# Fitting a minibinder to a PadR domain from Caldisphaera

This site asks a binder to handle two kinds of chemistry at once. Its helices and loops expose aromatic and aliphatic side chains, which favor burial, right beside lysines, an arginine and carboxylates, which need water or a polar partner. The target is the transcription regulator PadR N-terminal domain-containing protein from Caldisphaera, and the binder has 78 residues in three helices.

Target sequence: MVSNFMKIQEDEETQLKGAKAYRESLLYLVLRILAEKPSHGYEIMKKIEEMTHGRWKPAAGTLYPLLDNMQNEGLIEIKSYEQEGVRGGKKIVYSLTFNGWLMLKDQLINKISIYTSMINYIIMGGIDAMRRQGFENESEEVCNTLKEWLNKLDLELEGYCKK

Starting binder: DDDEEEVADKILDTAGFLMIDLSIFADDEEEAKNIVKAISKKSKSQVDSSSISKSTKKKAVKIVDYLENVVVPKIFDQ

A model of the two together, with the target as the first chain:
């Protein structure tokens, strides 16, 4: 009951943390889309919807301020202006700058770190708990299963990564 | 102090990124909802077990609830 009352009045810190998470996830998708092809805002919105199986349809009022910020930060640049249809206005086509490509690299490395952290907290934490409670055979089965999956991934990456 | 806020911030940043990343690439909306609920539960457990003040734990749990109940649904309602 008290928690429902508190939902009406969100403080500034809570709102800033939520906005940060939303913004950074959207930023990554924009970088990914522009890495494949220079695009205008509507194309970016449609590709985000496609990549997320229709789950994320960012509004223009959210996406265009993000694009402006990314341009001011030097991550993207205006490549060209294109006419959209016979009666459409000109569309700004964006592309990644060199720093935009570096940011994409950094975001991909960060995602690896985040997903590795999830493995550590969920899987290895579970193995540790089972060991502490004396379930040694069971915990080692989980540990070996994880090792087998990591070995399979490593082999796939050998053919994928060009060292 | 600053170390306490840094511990809480790391838990919250991880929770936010995981909730959004895993929910938007889930196979369907029900799977996304279950993933978000699981991450919320785990994040609250991490907060509870942390060496931080009760006041900081309360603020962190509030932010986890905001991520789960406001931020993630905002993505799907668009």
């Amino acid at each position: 009951m008290v928690s429902n009352f508190m939902k009406i009045q969100e403080d500034e810190e809570t709102q800033l943390k939520g906005a940060k998470a939303y913004r950074e996830s959207l930023l990554y998708l924009v970088l990914r889309i522009l890495a494949e092809k220079p695009s205008h805002g509507y194309e970016i919105m449609k590709k985000i919807e496609e990549m997320t199986h229709g789950r994320w349809k960012p509004a223009a009022g959210t996406l265009y301020p993000l694009l402006d910020n990314m341009q001011n930060e030097g991550l993207i640049e205006i490549k060209s202006y294109e006419q959209e249809g016979v009666r459409g206005g000109k569309k700004i086509v964006y592309s990644l700058t060199f720093n935009g490509w570096l940011m994409l690299k950094d975001q991909l490395i960060n995602k690896i770190s985040i997903y590795t952290s999830m493995i550590n907290y969920i899987i290895m934490g579970g193995i540790d708990a089972m060991r502490r409670q004396g379930f040694e055979n069971e915990s080692e089965e989980v540990c070996n299963t994880l090792k087998e999956w990591l070995n399979k991934l490593d082999l796939e990456l050998e053919g994928y990564c060009k060292k | 102090d600053d170390d306490e806020e840094e511990v809480a911030d790391k838990i919250l940043d991880t929770a936010g990124f995981l909730m959004i990343d895993l929910s938007i690439f889930a196979d369907d909306e029900e799977e996304a909802k279950n993933i978000v609920k699981a991450i919320s539960k785990k994040s609250k457990s991490q907060v509870d077990s942390s060496s931080i003040s009760k006041s900081t734990k309360k603020k962190a749990v509030k932010i986890v609830d905001y991520l789960e109940n406001v931020v993630v649904p905002k993505i799907f309602d668009q």

All structures and outcomes here are computed, and no affinity has been measured. Replacements are always in the binder, and each variant is built on and compared with the reference, the best design so far.

## 1. D9K+I20L

D9K+I20L vs. the reference: predicted to be weaker. In helix 1, D9 forms a salt bridge with target K17, while I20 rests against target A21 and S25. The variant has no reliable docked structure, so its contacts are unknown. A lysine facing a lysine is the natural suspect, but leucine's different branching could also matter.

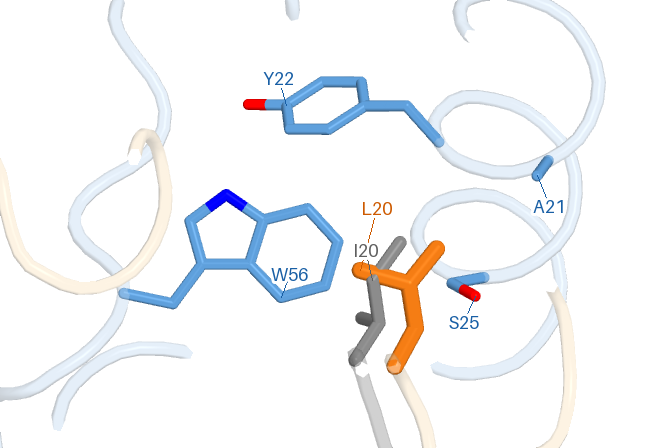
Binder I20L near target A21, Y22, S25 and W56, with the old side chain gray, the new one orange and target residues blue. These views use one predicted model apiece and draw its polar contacts as dashes; the text counts only contacts that most of the models share.

## 2. F76Y

Here's my read on F76Y: probably no real difference in predicted affinity. Both rings lie against target R55 from the end of helix 3, and the added hydroxyl finds no partner. F76 stays.

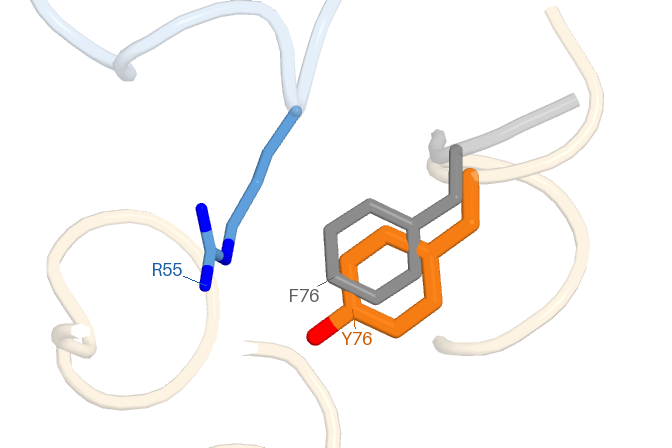
Binder F76Y beside target R55.

## 3. D28Q+Y66R

Versus the reference, D28Q+Y66R is predicted to bind about equally well. Loop position 28 only grazes target R55 with either side chain. In helix 3, Y66 covers target E10, T14, Q15 and G18, whereas arginine merely brushes target D11 and T14. Contacts shift elsewhere too, with binder I39 reaching target M118 and binder V71 leaving target G18. Gains may offset losses, and neither replacement is kept.

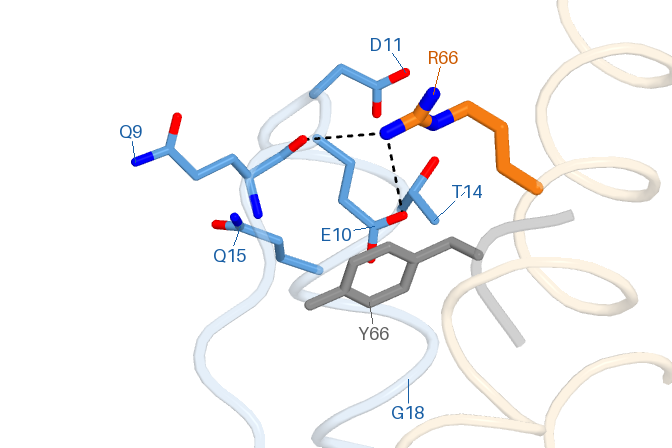
Binder Y66R with target E10, D11, T14, Q15 and G18.

## 4. Y66E+N69Q

Y66E+N69Q vs. the reference: weaker in the prediction, with no trustworthy binding geometry. N69, also in helix 3, has no lasting target contact to lose. Glutamate at 66 removes the ring and would put negative charge near target E10 and D11. That seems the likelier cause, though the replacements are not separated.

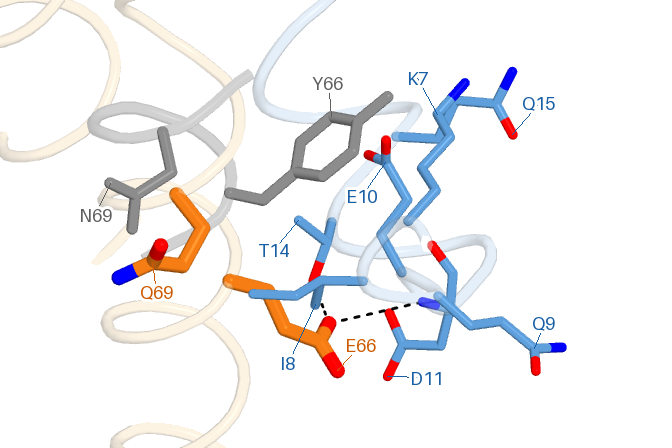
Binder Y66E+N69Q near target E10, D11, T14 and Q15.

## 5. K62H

My read on K62H: probably no real change in computed affinity. Helix 3 trades a salt bridge to target D11 for a histidine resting on target T14. The new packing may compensate, or the ion pair may be worth little against competing water. The starting design remains the reference.

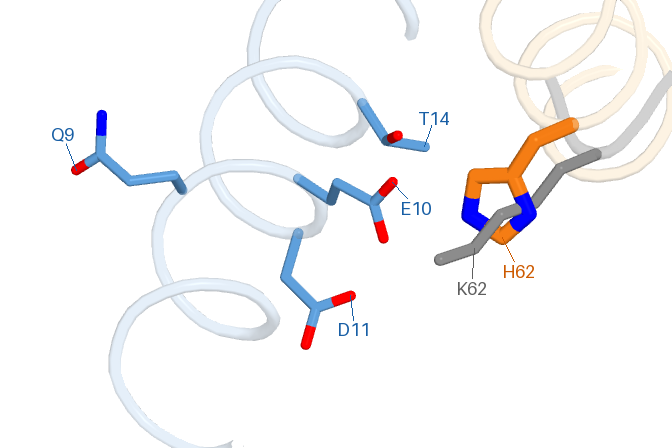
Binder K62H near target E10, D11 and T14.

## 6. T14D+I24V

Versus the reference, T14D+I24V is predicted to bind better. Both lie in helix 1. T14 has no persistent partner, but D14 touches target I114. V24 keeps isoleucine's contacts with target T52 and W56 and adds a backbone hydrogen bond to target R55. Helix 2 also engages, with I39 and K42 meeting target M118.

The smaller valine may let the backbone settle closer, although either replacement could be responsible. Both enter the new reference.

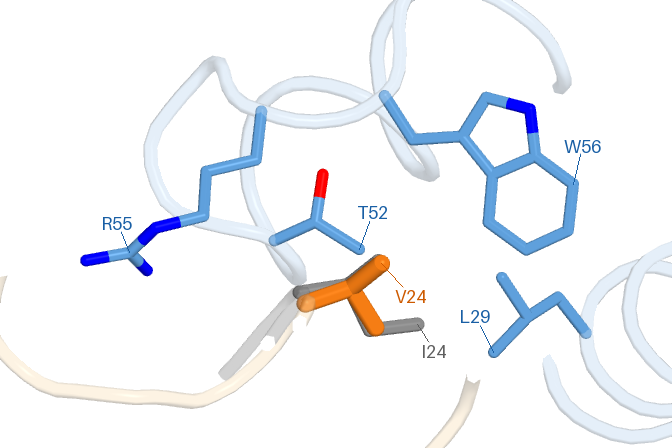
Binder I24V among target L29, T52, R55 and W56.

## 7. I75A

I75A vs. the reference: predicted to be weaker. From helix 3, I75 sits against target Y22 and W56. Alanine still touches both, but a methyl group can bury much less of their aromatic surface, which probably explains the loss. The backbone bond from binder V24 to target R55 also disappears.

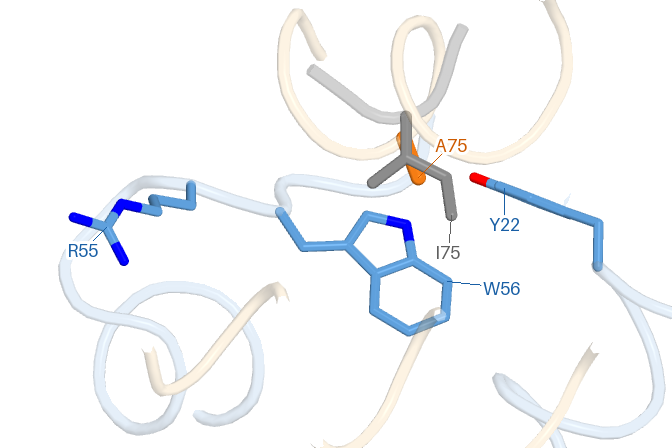
Binder I75A with target Y22, R55 and W56.

## 8. D13S

Here's my read on D13S: probably no real difference in modelled affinity. In helix 1, D13 pairs with target K17 and K20, while serine holds on to neither. Binder V24 also loses its bond to target R55, and binder L22 regains target M118. These salt bridges look attractive but appear dispensable. D13 stays.

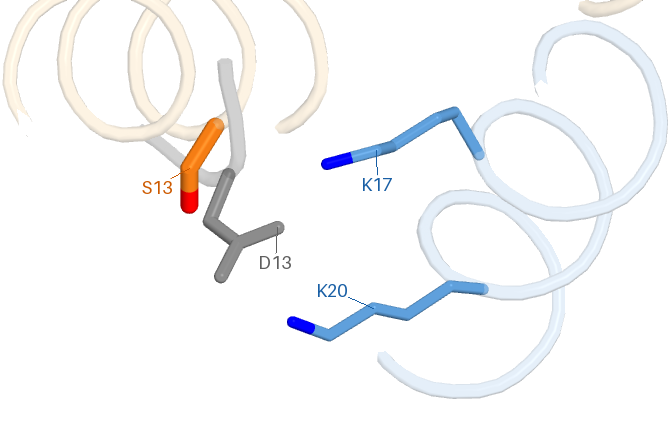
Binder D13S facing target K17 and K20.

## 9. F17E

Versus the reference, F17E is expected to bind better. The phenylalanine in helix 1 lies against target E24 and I114. Glutamate keeps the I114 contact while adding a hydrogen bond to target N110 and a salt bridge to target K111. Farther along, binder S23 gains a backbone bond to target R55, and binder F25 meets target Y28.

I infer that this partly polar patch suits a side chain with methylenes for packing and a charged tip. E17 is carried forward.

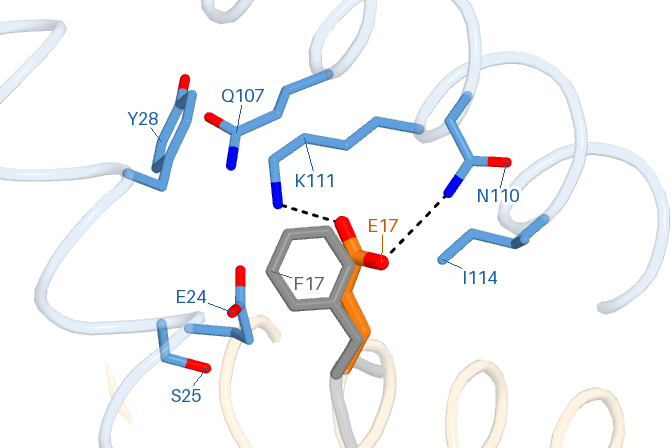
Binder F17E with target E24, N110, K111 and I114.

## 10. Y66Q

Y66Q vs. the reference: computed to be weaker. Glutamine hydrogen-bonds to target T14 but gives up the tyrosine's coverage of target Q15 and G18. Binder F25 also leaves target Y28 and L29. Glycine leaves a flat spot on a helix, and a ring probably covers it better than a flexible amide. The earlier arginine variant held level without a ring, though in another background and with a second replacement.

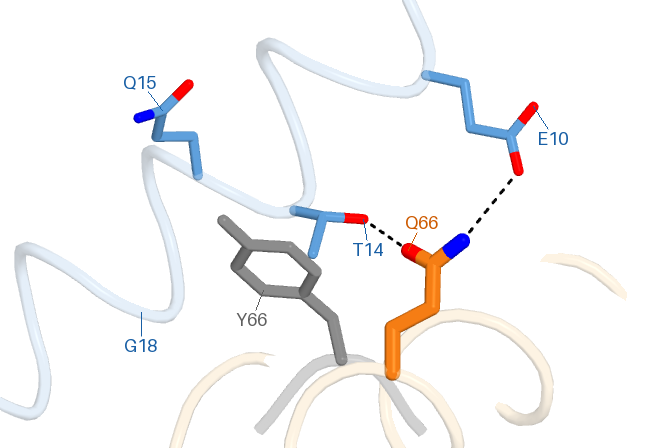
Binder Y66Q near target E10, T14, Q15 and G18.

## 11. F76Y

My read on F76Y in the current background: probably a loss in predicted affinity. Either ring still leans on target R55. Elsewhere, binder S23 loses its backbone bond to R55, binder F25 leaves target Y28, and binder E5 approaches the like-charged target E13. The local contact does not explain why a previously neutral replacement now costs something.

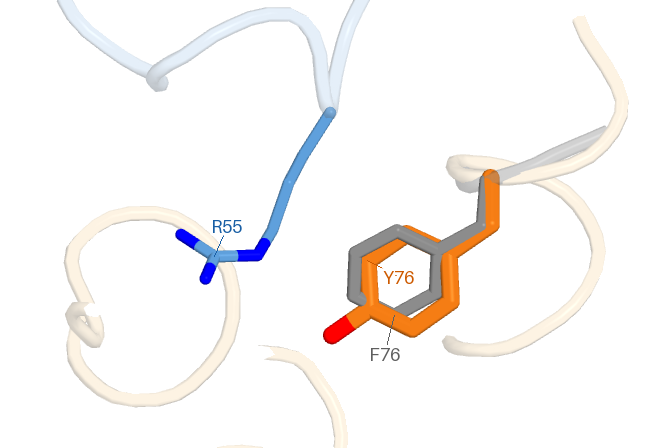
Binder F76Y next to target R55.

## 12. A38L+K74Y

Versus the reference, A38L+K74Y is predicted to bind better. In helix 2, A38 scarcely reaches target Y121 and I122, while leucine contacts both, along with target M118. In helix 3, K74 has no regular partner, while tyrosine lies against target F5 and Y22.

Each replacement covers hydrophobic surface, a plausible source of the gain, but their shares are unknown. Both join the reference.

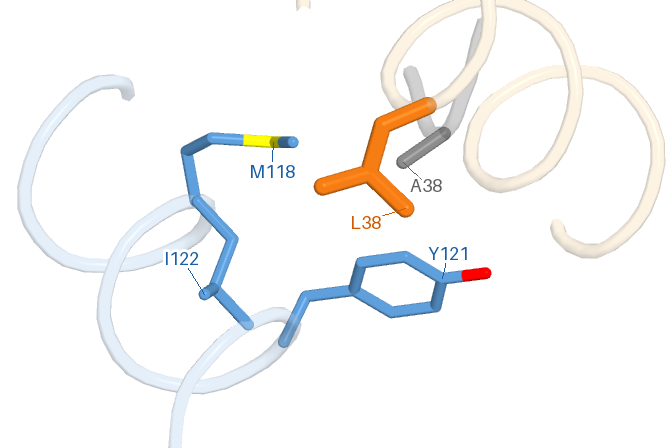
Binder A38L with target M118, Y121 and I122.

## 13. Y66F

Y66F vs. the reference: predicted to be equivalent. Phenylalanine preserves the contacts with target E10, T14, Q15 and G18 and also touches target F5 and I8. Taken with the glutamine result, this suggests that the ring matters more than the hydroxyl. Y66 stays.

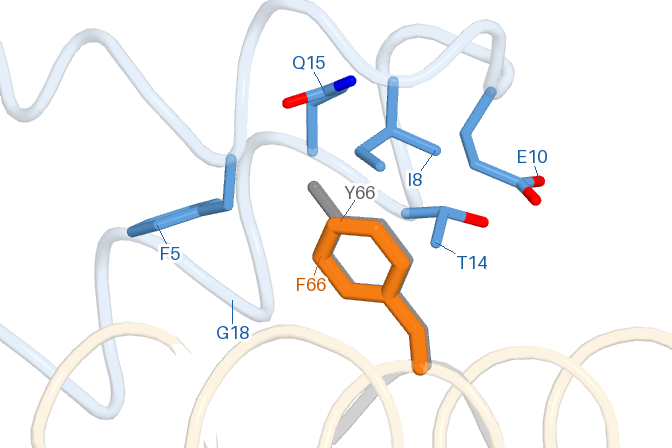
Binder Y66F among target F5, I8, E10, T14, Q15 and G18.

## 14. L18I+I75D

Here's my read on L18I+I75D: probably a large loss in predicted affinity. In helix 1, I18 keeps leucine's contacts with target I114, Y115 and M118. D75, however, abandons target Y22 and W56 and makes a backbone hydrogen bond to target N4. Binder Y74 loses target F5, and binder V71 loses target G18.

A carboxylate is costly to bury against aromatic rings, so I suspect I75D, though a contribution from L18I cannot be excluded.

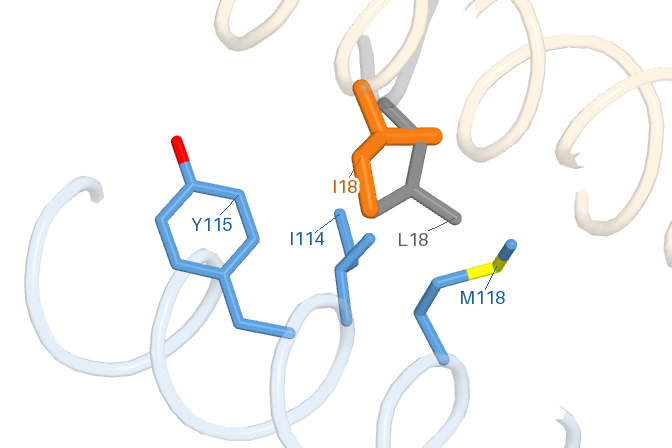
Binder L18I with target I114, Y115 and M118.

## 15. L12T+D14T

Versus the reference, L12T+D14T is modelled to bind about equally well. In helix 1, L12 has no stable contact and T12 just skims target K17. Position 14 touches target I114 as either residue. Restoring threonine at no net cost hints that I24V drives the earlier paired gain, but L12T clouds the comparison. The reference is unchanged.

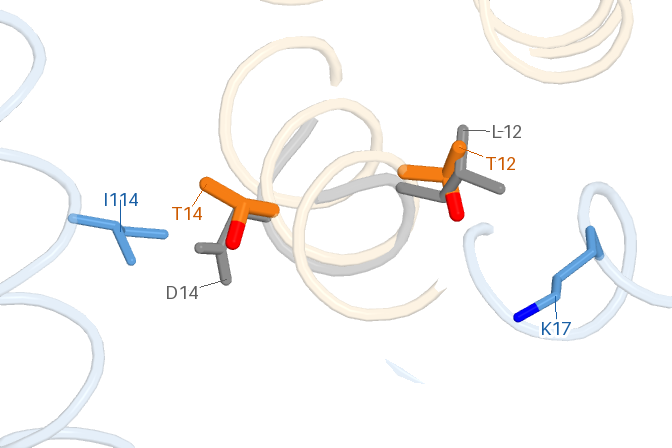
Binder L12T+D14T near target K17 and I114.

## 16. I75L

I75L vs. the reference: weaker by prediction. Leucine still meets target Y22 and W56, but binder V24 loses its backbone bond to target R55, as it does with alanine or aspartate here. Since leucine matches isoleucine in size and hydrophobicity, shape is the likely issue. Isoleucine's branch near the backbone may seat this part of the interface better.

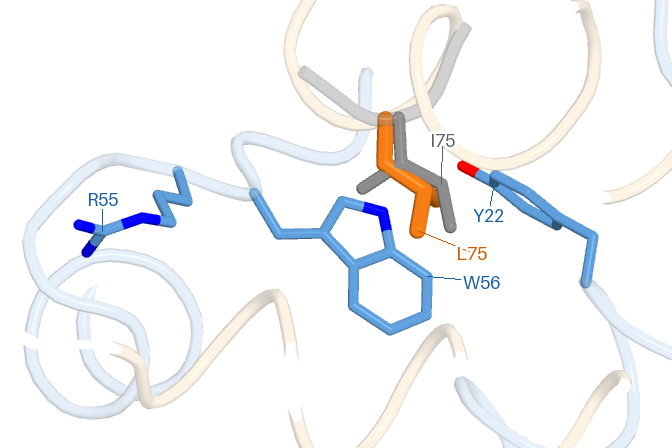
Binder I75L with target Y22, R55 and W56.

## 17. F76N

My read on F76N: probably a gain in predicted affinity. The ring lies on target R55, whereas asparagine hardly touches it. Binder S23 recovers its backbone bond to R55, and binder F25 gains one to target H53, while losing target M51. Binder I20 also loses target W56.

A smaller side chain may give the target loop room to meet the end of helix 1, which would fit tyrosine never helping here. N76 is kept.

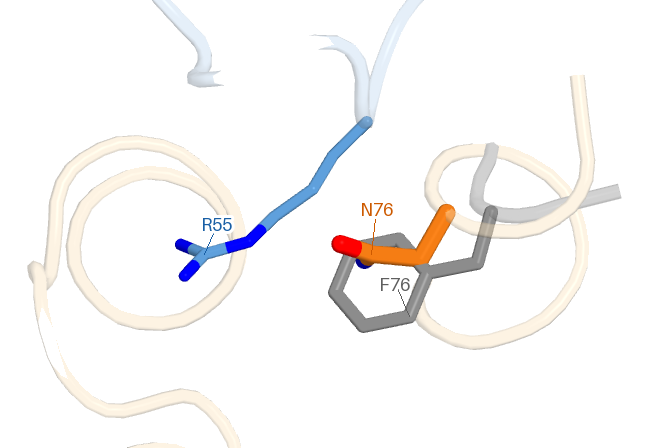
Binder F76N beside target R55.

## What this target wants from a binder

The best design overall carries T14D+F17E+I24V+A38L+K74Y+F76N and is predicted to bind far better than the start, with a confidently modelled interface.

Final binder: DDDEEEVADKILDDAGELMIDLSVFADDEEEAKNIVKLISKKSKSQVDSSSISKSTKKKAVKIVDYLENVVVPYINDQ

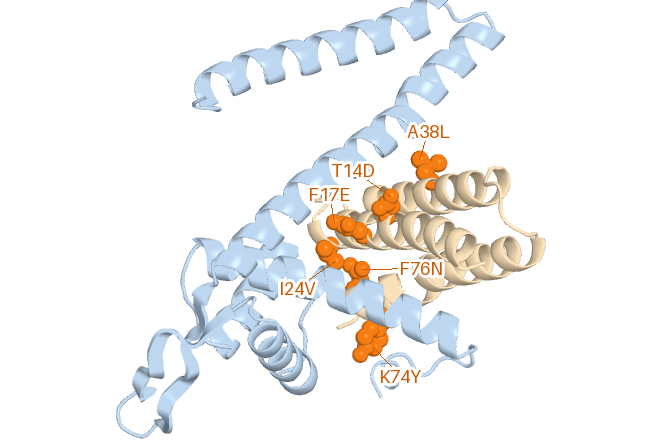
The final complex, with the target pale blue, the binder pale orange and side chains that differ from the start as orange spheres.

Along helix 1, the predictions favor acids facing target K111, with E17 improving on phenylalanine and the untested D21 also bonding to target Y115. Beside them, binder L18 and L22 supply aliphatic cover for target Y115 and M118. Binder residues 23 to 27 make backbone bonds with target H53 and R55, an arrangement that seems to suit a compact valine at 24 and asparagine rather than a ring at 76.

Along helix 3, the predictions favor an aromatic ring at 66 over target T14 and G18, and specifically isoleucine at 75 against target Y22 and W56. Larger hydrophobic side chains at 38 and 74 are favored as a pair, although only Y74, on target F5 and Y22, remains a steady contact in the final model. The salt bridges from binder D13 and K62 appear negotiable.

The predictions argue against shrinking or reshaping I75 and against glutamine at 66. From paired replacements, and so less certainly, they also warn against an acid at 66 or 75 and a lysine at 9, opposite target K17.